The starting design, a 66-residue minibinder, lay with one helix across its target, a thioesterase from a Candidatus Rokubacteria bacterium, and paired its second strand with a target strand. All structures and changes in binding were computed, and none was measured.

Target sequence: MTEPSFPGLVPGLRGERKAMVTRSMATTHAGGSGVLMAAWMILEMELTAQDSTQRFLPEGYTTVGYEICVRHRRPTPVGESFVTRTELLEVDGRKLLFRVEAHNPRELIGEGTLRRTIVRQGRLG

Starting binder sequence: MIEVTVDAGAVPAPESDEERVARLERVFQRALMEALEEMEERRAELEAAGDPDPGDVTLRVRVNPP

Backbone model:
Amino acid sequence: MTEPSFPGLVPGLRGERKAMVTRSMATTHAGGSGVLMAAWMILEMELTAQDSTQRFLPEGYTTVGYEICVRHRRPTPVGESFVTRTELLEVDGRKLLFRVEAHNPRELIGEGTLRRTIVRQGRLG
Amino acid sequence: MIEVTVDAGAVPAPESDEERVARLERVFQRALMEALEEMEERRAELEAAGDPDPGDVTLRVRVNPP
């Protein structure tokens, strides 16, 4: 039985993105000055994972997320940076499992896993 | 723990690859937004109650493809 293969798409691939917390990325629910919303941390994690594997996919292919399991533990105020890092842990056919972490300049602010699947985005050929 | 699981389902009409990708992304994003709204509400409640570290809120969102 033959399945599509993606040379170079192997466990150990890593991604990294840096972003600065802007007011639009922040919440002030309890009347504070604003801290990073989990939604933006998660967006950066998904983008980092997608970017880390895209170059190993043929034209017309991409990944889409279908699971995330994360915790957001520590606040990051408006004006501070945070870094997201991903590592590809498993490749199971078209299904990919990543470890994800986010840090502000002081500490780990979020961590967990996410799953993306390889999909054909358009026809080739 | 906040957990949302959704079945992607099938569409009633033929679907191009591009349309399928967009729909799957939309389903996941909607489920994620629902879970995130609940999480932010819980954090706001903890902060209003005076919790200096509102704690560790874990979120899990999963879409089951057909």
């Amino acid at each position: 039985m033959t399945e599509p293969s993606f040379p170079g798409l192997v466990p150990g691939l890593r991604g990294e993105r840096k972003a600065m917390v802007t007011r639009s990325m922040a919440t002030t629910h309890a009347g504070g000055s604003g801290v990073l919303m989990a939604a933006w941390m998660i967006l950066e994690m998904e983008l980092t994972a997608q970017d880390s594997t895209q170059r190993f996919l043929p034209e017309g292919y991409t990944t889409v997320g279908y699971e995330i399991c994360v915790r957001h533990r520590r606040p990051t105020p408006v004006g501070e940076s945070f870094v997201t890092r991903t590592e590809l842990l498993e490749v199971d056919g078209r299904k990919l499992l990543f470890r994800v972490e986010a840090h502000n300049p002081r500490e780990l602010i979020g961590e967990g896993t996410l799953r993306r699947t390889i999909v054909r985005q358009g026809r080739l050929g | 723990m906040i957990e949302v699981t959704v079945d992607a389902g099938a569409v009633p009409a033929p679907e191009s690859d591009e349309e399928r990708v967009a729909r799957l992304e939309r389903v996941f994003q909607r489920a994620l937004m629902e879970a995130l709204e609940e999480m932010e509400e819980r954090r706001a409640e903890l902060e209003a109650a005076g919790d200096p570290d509102p704690g560790d809120v874990t979120l899990r969102v999963r879409v089951n493809p057909p």

Binder Leu59, Val61 and Val63 made backbone hydrogen bonds with target Val70, Ile68 and Tyr66. On the binder helix, Phe28 covered target Gly65 to Ile68, while Leu32, Leu36 and Met39 met a nonpolar patch formed by target Ala38, Ala39 and Ile42. Salt bridges linked binder Asp17, Asp53 and Asp56 to target arginines, and binder Arg60 and Arg62 to target Glu67. Each variant was compared with the parent sequence, the best design up to that point. Below, residues belong to the binder unless assigned to the target.

Variant 1 combined the helix replacements p.Phe28Tyr and p.Arg43Gln, and predicted binding was improved. Tyr28 still covered target Gly65 to Glu67, and its hydroxyl added a hydrogen bond to target Glu46. Gln43 only grazed target His72, whose backbone the arginine had bonded. The hydroxyl was the likelier source of the gain, although it was not tested alone. Both replacements entered the parent sequence.

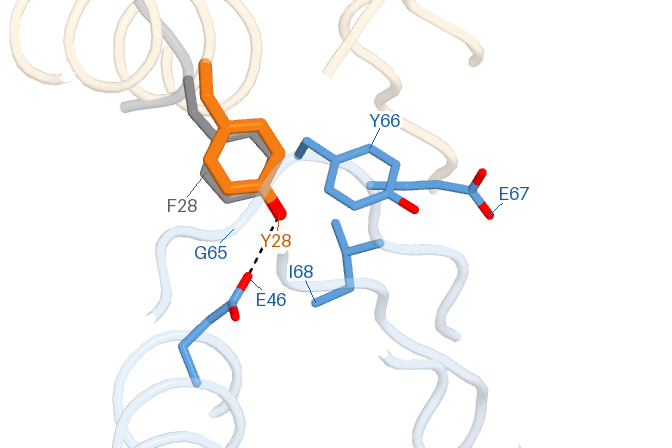
The p.Phe28Tyr site beside target Glu46 and Gly65 to Ile68, with the old side chain in gray, the new in orange and target residues in blue. In every panel, a dashed line is a polar contact in that particular model; the discussion ignores those that don't recur across predictions.

With p.Tyr28Lys, p.Glu40Ser and p.Asp53Trp in variant 2, the modelled interface deteriorated severely. No reliable placement of the binder emerged, so new contacts could not be read. Glu40 had been marginal, but the aromatic ring at 28 and the salt bridge from loop residue Asp53 to target Arg74 were both removed.

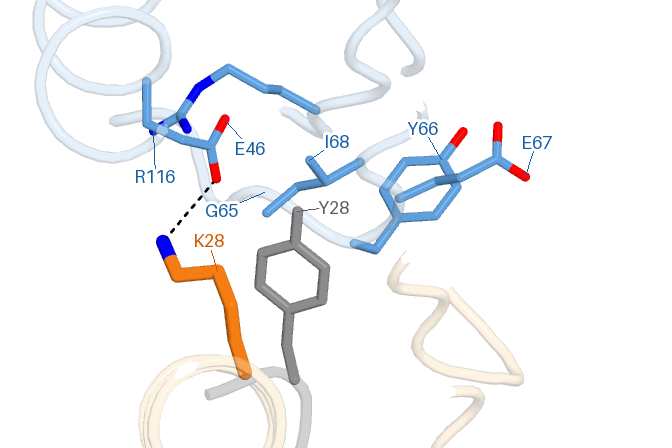
The p.Tyr28Lys site with target Glu46 and Gly65 to Ile68.

Variant 3 carried p.Tyr28His and p.Glu47Lys, and predicted binding was greatly reduced. The binder's position was again uncertain. Glu47 had only brushed target His29, which suggested that the shorter, more polar histidine was a poor substitute for tyrosine.

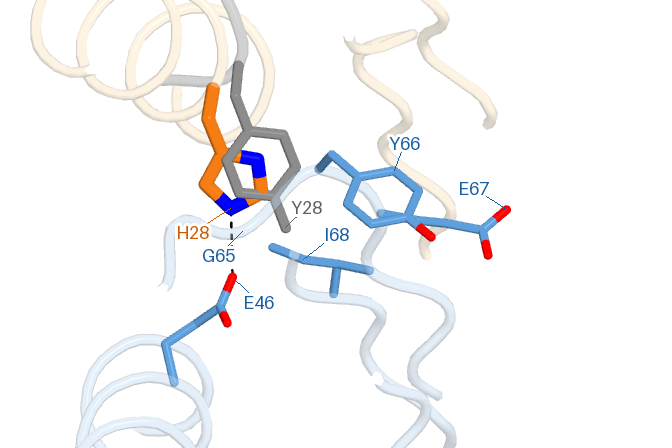
The p.Tyr28His site with target Glu46 and Gly65 to Ile68.

The loop replacements p.Asp53Ser and p.Val57Asn, in variant 4, reduced predicted binding. Ser53 gave up the salt bridge to target Arg74, and Asn57 remained as peripheral as the valine. Asp17 also lost its bridge to target Arg120, leaving several possible causes.

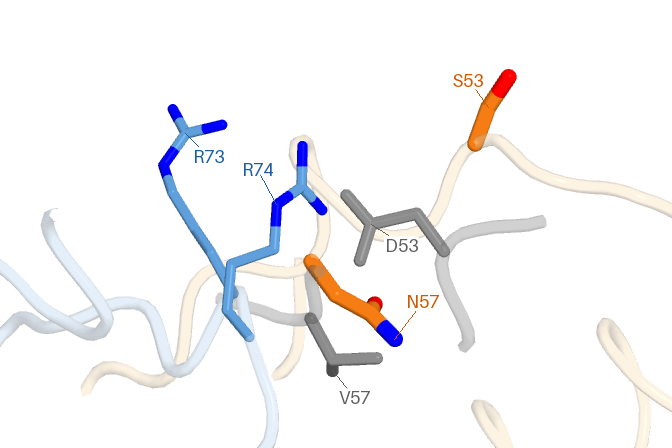
The p.Val57Asn and p.Asp53Ser sites near target Arg73 and Arg74.

In variant 5, the strand received p.Thr58Glu and p.Val61Ile, and the modelled interface deteriorated. Glu58 lay against target Arg71, as threonine had, without forming a salt bridge. Ile61 kept its backbone bond to target Ile68 and added packing there, but Arg60 lost its bridge to target Glu67. Shifted helix contacts suggested that the larger isoleucine might have altered the fit.

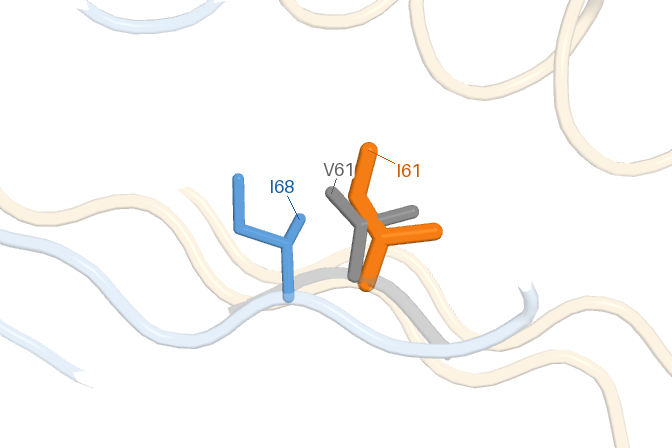
The p.Val61Ile site beside target Ile68.

Variant 6 introduced p.Leu32Phe, p.Asp53Glu and p.Arg60Ile, which together reduced predicted binding. Phe32 reached beyond target Ile42 to target Leu43 and Ile68. However, Glu53 scarcely met target Arg74, and Ile60 touched target Cys69 but could not pair with target Glu67. The wider nonpolar contact apparently did not offset the lost charge pairs.

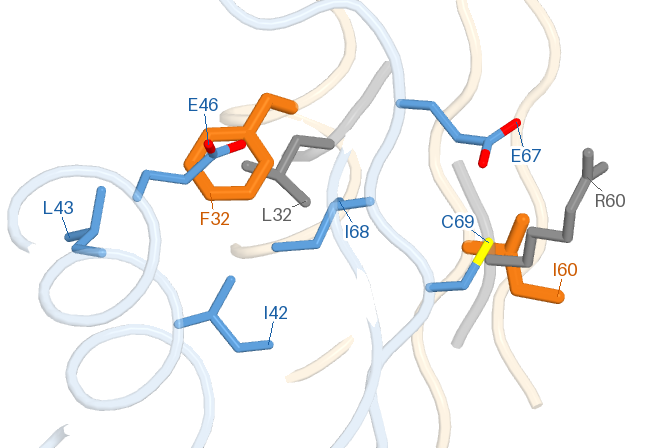
The p.Leu32Phe and p.Arg60Ile sites with target Ile42, Leu43 and Glu67 to Cys69.

For variant 7, comprising p.Leu36Ile and p.Arg60Lys, the modelled interface improved. The branched Ile36 exchanged contact with target Ala38 for target Ile42 while keeping target Ala39, which Met33 now also touched. Lys60 stayed against target Cys69 without arginine's salt bridge to target Glu67, so that bridge was not essential. A better fit on the nonpolar patch was a plausible explanation. Both replacements were carried forward.

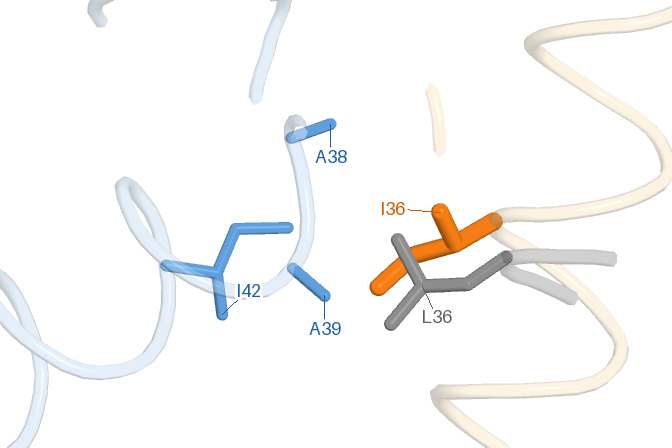
The p.Leu36Ile site with target Ala38, Ala39 and Ile42.

Variant 8 added p.Asp17Glu, p.Thr58Glu and p.Leu59Met, and predicted binding was improved. In this background, Glu58 did form a salt bridge with target Arg71 and also rested against target Cys69. The flexible Met59 preserved the backbone bond to target Val70 and gained packing with that residue and target Ile42. These gains probably outweighed the bridge to target Arg120 that Glu17 relinquished. This variant became the parent sequence.

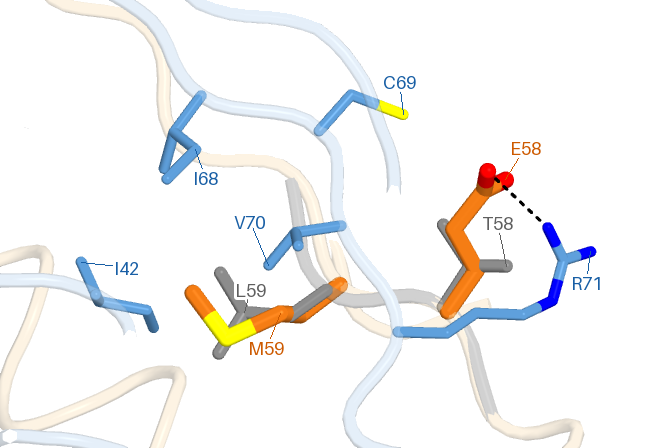
The p.Leu59Met and p.Thr58Glu sites with target Ile42 and Ile68 to Arg71.

With p.Glu41Ala and p.Asp53Asn, variant 9 left predicted binding essentially unchanged. Position 41 made no lasting contact with either side chain, and the neutral Asn53 lost the bridge to target Arg74. That peripheral charge pair therefore seemed dispensable here. The parent sequence was retained.

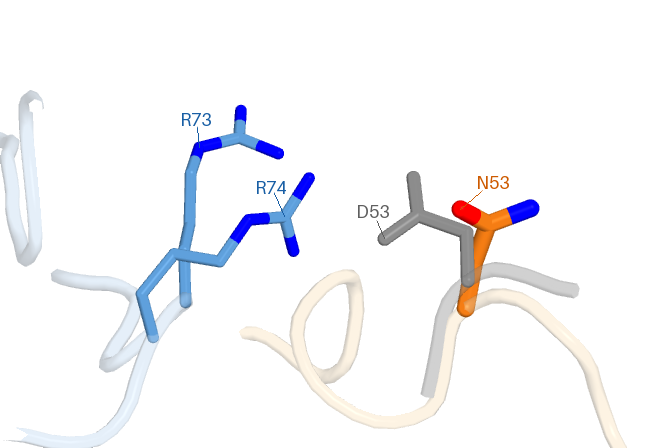
The p.Asp53Asn site near target Arg73 and Arg74.

Variant 10 paired p.Glu25Tyr with p.Gly55Leu, and the modelled interface deteriorated. Tyr25 touched target Val64 much as glutamate had, while Leu55 reached target Arg74 and Pro75 from a loop position that had been barely engaged. Meanwhile, Gln43 lost a backbone hydrogen bond to target His72, and Asp56 lost a bridge to target Arg73. The added bulk appeared to trade existing contacts for new ones.

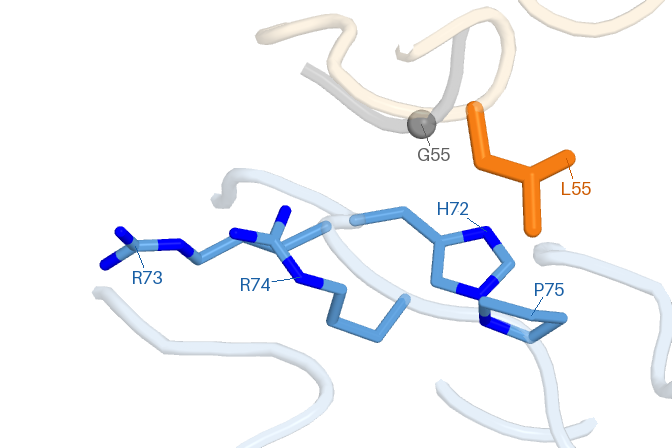
The p.Gly55Leu site with target His72 to Pro75, the old binder superimposed on the new pose.

The combination of p.Ala13Pro, p.Glu25Tyr and p.Asp53Asn in variant 11 sharply reduced predicted binding. None of the new residues held a contact, so position 25 left target Val64 and position 53 left target Arg74. Tyr28 also lost a hydrogen bond to the backbone of target Glu67. Because Asn53 had been tolerated earlier, suspicion fell on Tyr25 or on a change in loop shape caused by Pro13.

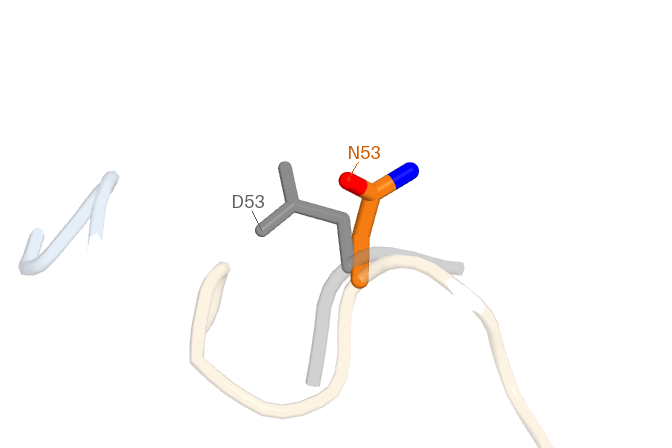
The p.Asp53Asn site, with the old binder superimposed on the new pose and no target residue near enough to draw.

Variant 12 contained p.Val21Ala, p.Gly55Leu and p.Met59Leu, and predicted binding was about the same. Ala21 still touched target Val119, and Leu55 lay against target His72, Arg74 and Pro75. Leu59 kept the backbone bond but lacked methionine's packing. New bridges from Glu17 and Glu18 to target Arg94 and Arg120, respectively, may have compensated. The variant was not adopted.

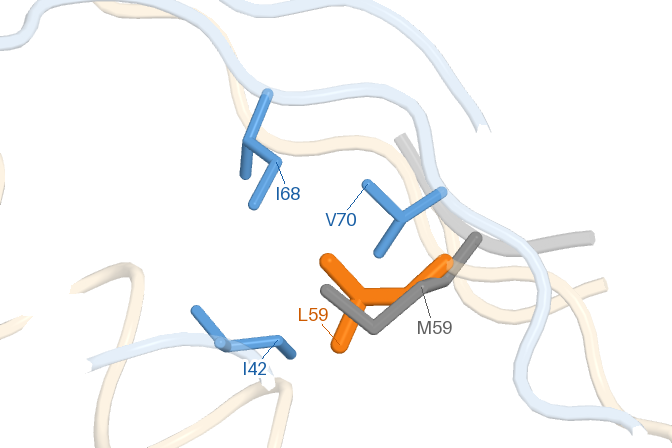
The p.Met59Leu site with target Ile42, Ile68 and Val70.

When p.Val11Leu and p.Gly55Tyr were made in variant 13, the modelled interface deteriorated. Position 11 stayed clear of the target. Tyr55 reached target Val35, Arg74 and Pro75, but the links from Gln43 to target His72 and from Asp56 to target Arg73 disappeared. The same losses had accompanied Leu55, suggesting that bulk at this position rearranged the loop without net benefit.

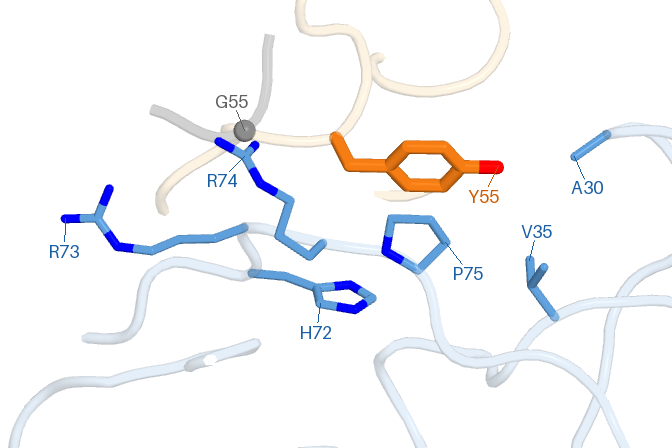
The p.Gly55Tyr site with target Ala30, Val35 and His72 to Pro75.

Variant 14, bearing p.Val57Glu and p.Lys60Tyr, showed reduced predicted binding. Glu57 remained at the margin of target Val70 and Arg71. Tyr60 kept lysine's contacts and added a hydrogen bond to target Glu67, while Met59 slipped off target Val70. Losing positive charge beside target Glu67 may have mattered, but the contacts gave no clear explanation.

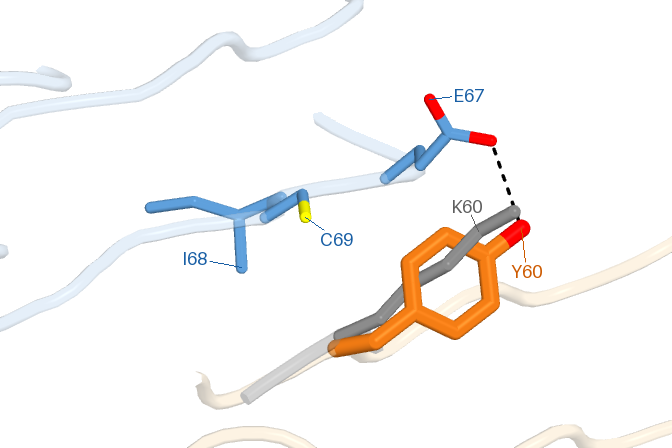
The p.Lys60Tyr site with target Glu67, Ile68 and Cys69.

In variant 15, p.Glu58Ile and p.Lys60Ile reduced predicted binding. Ile58 touched target Arg71 without a salt bridge, and Ile60 retained target Cys69 but no longer reached target Glu67. Although isoleucine generally suits strands, this charged face of the target seemed to prefer complementary charges.

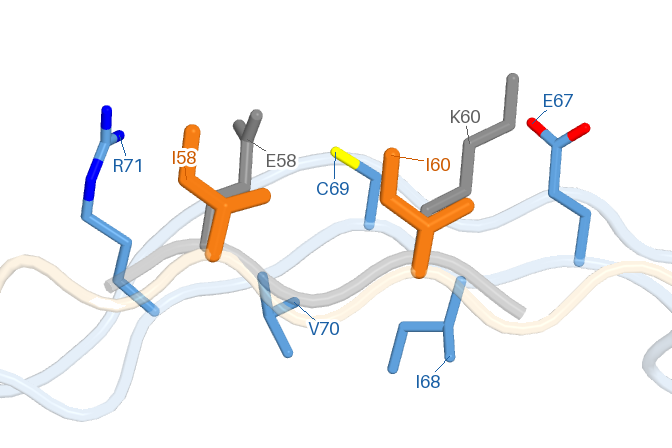
The p.Glu58Ile and p.Lys60Ile sites with target Glu67 to Arg71.

Variant 16 joined p.Glu40Asp to p.Glu58Ser, and the modelled interface deteriorated markedly. Position 40 only skimmed target Ala38 before and after. The short, neutral Ser58 stayed near target Arg71 but lost both the salt bridge and contact with target Cys69. That was the more visible loss, although aspartate might also have destabilized the helix.

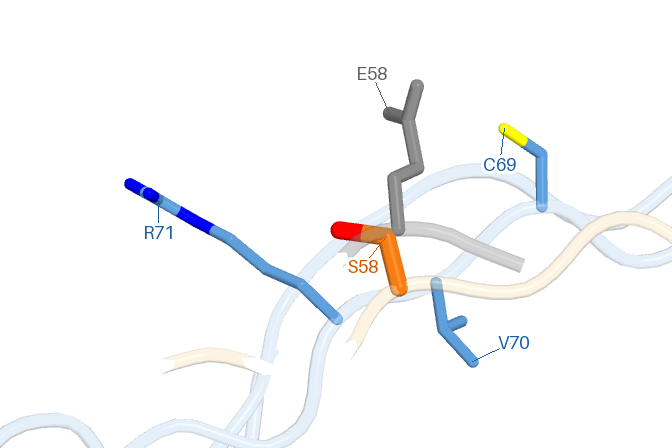
The p.Glu58Ser site with target Cys69, Val70 and Arg71.

With p.Tyr28Arg, p.Ile36Gln and p.Val61His, variant 17 had greatly reduced predicted binding and yielded no dependable model of the complex. Polar or charged side chains had displaced the ring over the target strand, the isoleucine on the nonpolar patch and the valine paired with target Ile68. Any of these could have contributed.

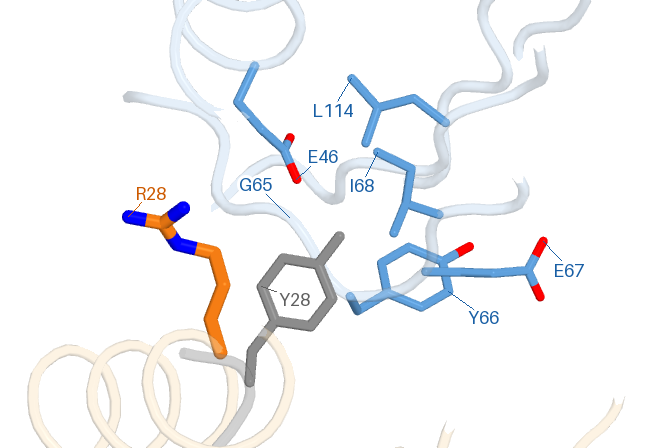
The p.Tyr28Arg site with target Glu46 and Gly65 to Ile68, the variant superimposed on the earlier design's pose.

The replacements p.Tyr28Phe and p.Glu40Tyr in variant 18 reduced predicted binding. Phe28 still covered target Gly65 to Glu67 and reached target Ile68, but the hydrogen bonds to target Glu46 and the target Glu67 backbone were gone. Tyr40 gained a bond to the backbone of target Ala38. Together with variant 1, this suggested that the ring seated the binder and the hydroxyl refined the fit.

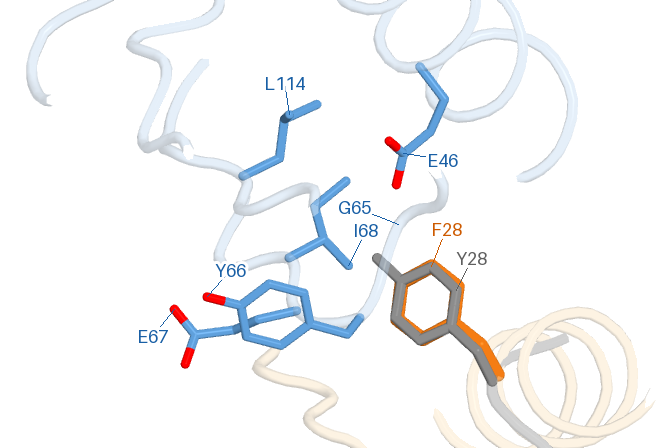
The p.Tyr28Phe site with target Glu46 and Gly65 to Ile68.

Variant 19 brought together p.Glu58Leu, p.Val61Ala and p.Pro66Lys, and the modelled interface deteriorated. Leu58 lay along target Cys69 to Arg71 but could not form the salt bridge. Ala61 kept its backbone bond, whereas the terminal Lys66 abandoned proline's contacts with target Tyr66 and Thr117. Either loss might have accounted for the result.

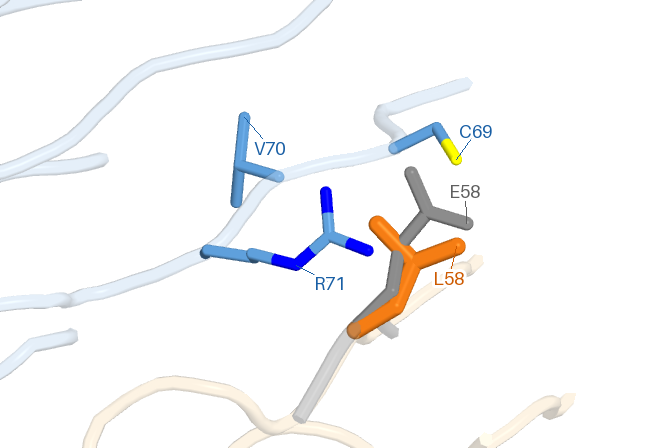
The p.Glu58Leu site with target Cys69, Val70 and Arg71.

The best design overall was variant 8, which carried p.Asp17Glu, p.Phe28Tyr, p.Leu36Ile, p.Arg43Gln, p.Thr58Glu, p.Leu59Met and p.Arg60Lys. Its interface was modelled with confidence, and its predicted binding was greatly improved over the start.

Final binder sequence: MIEVTVDAGAVPAPESEEERVARLERVYQRALMEAIEEMEERQAELEAAGDPDPGDVEMKVRVNPP

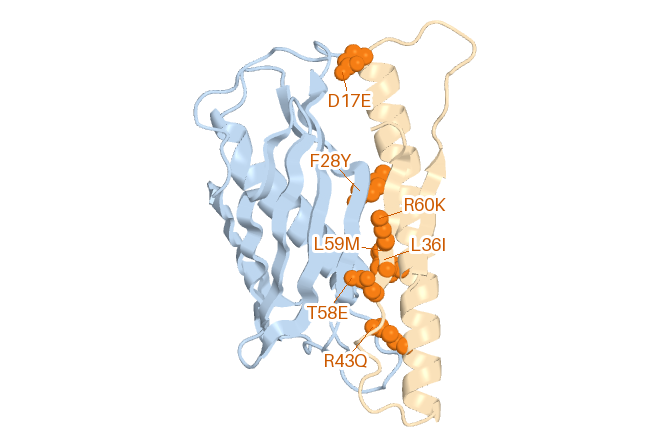
The final complex, with the target in pale blue, the binder in pale orange and side chains differing from the start as orange spheres.

The predictions favored a binder that paired residues 59, 61 and 63 with the backbone of target Val70, Ile68 and Tyr66, and placed a tyrosine at 28 over target Gly65 to Glu67, hydrogen-bonded to target Glu46. They favored nonpolar side chains toward target Ala39 and Ile42, such as Ile36 and Met59, although leucine at 59 was tolerated. On the strand's charged face, they favored glutamate at 58 opposite target Arg71 and lysine at 60 near target Glu67. Because replacements were always made in combination, these preferences remained inferences. The predictions argued against lysine, arginine or histidine at 28, neutral residues at 58 or 60, tyrosine at 25 and departures from valine at 61. Extra bulk at loop position 55 added contacts without improving predicted binding.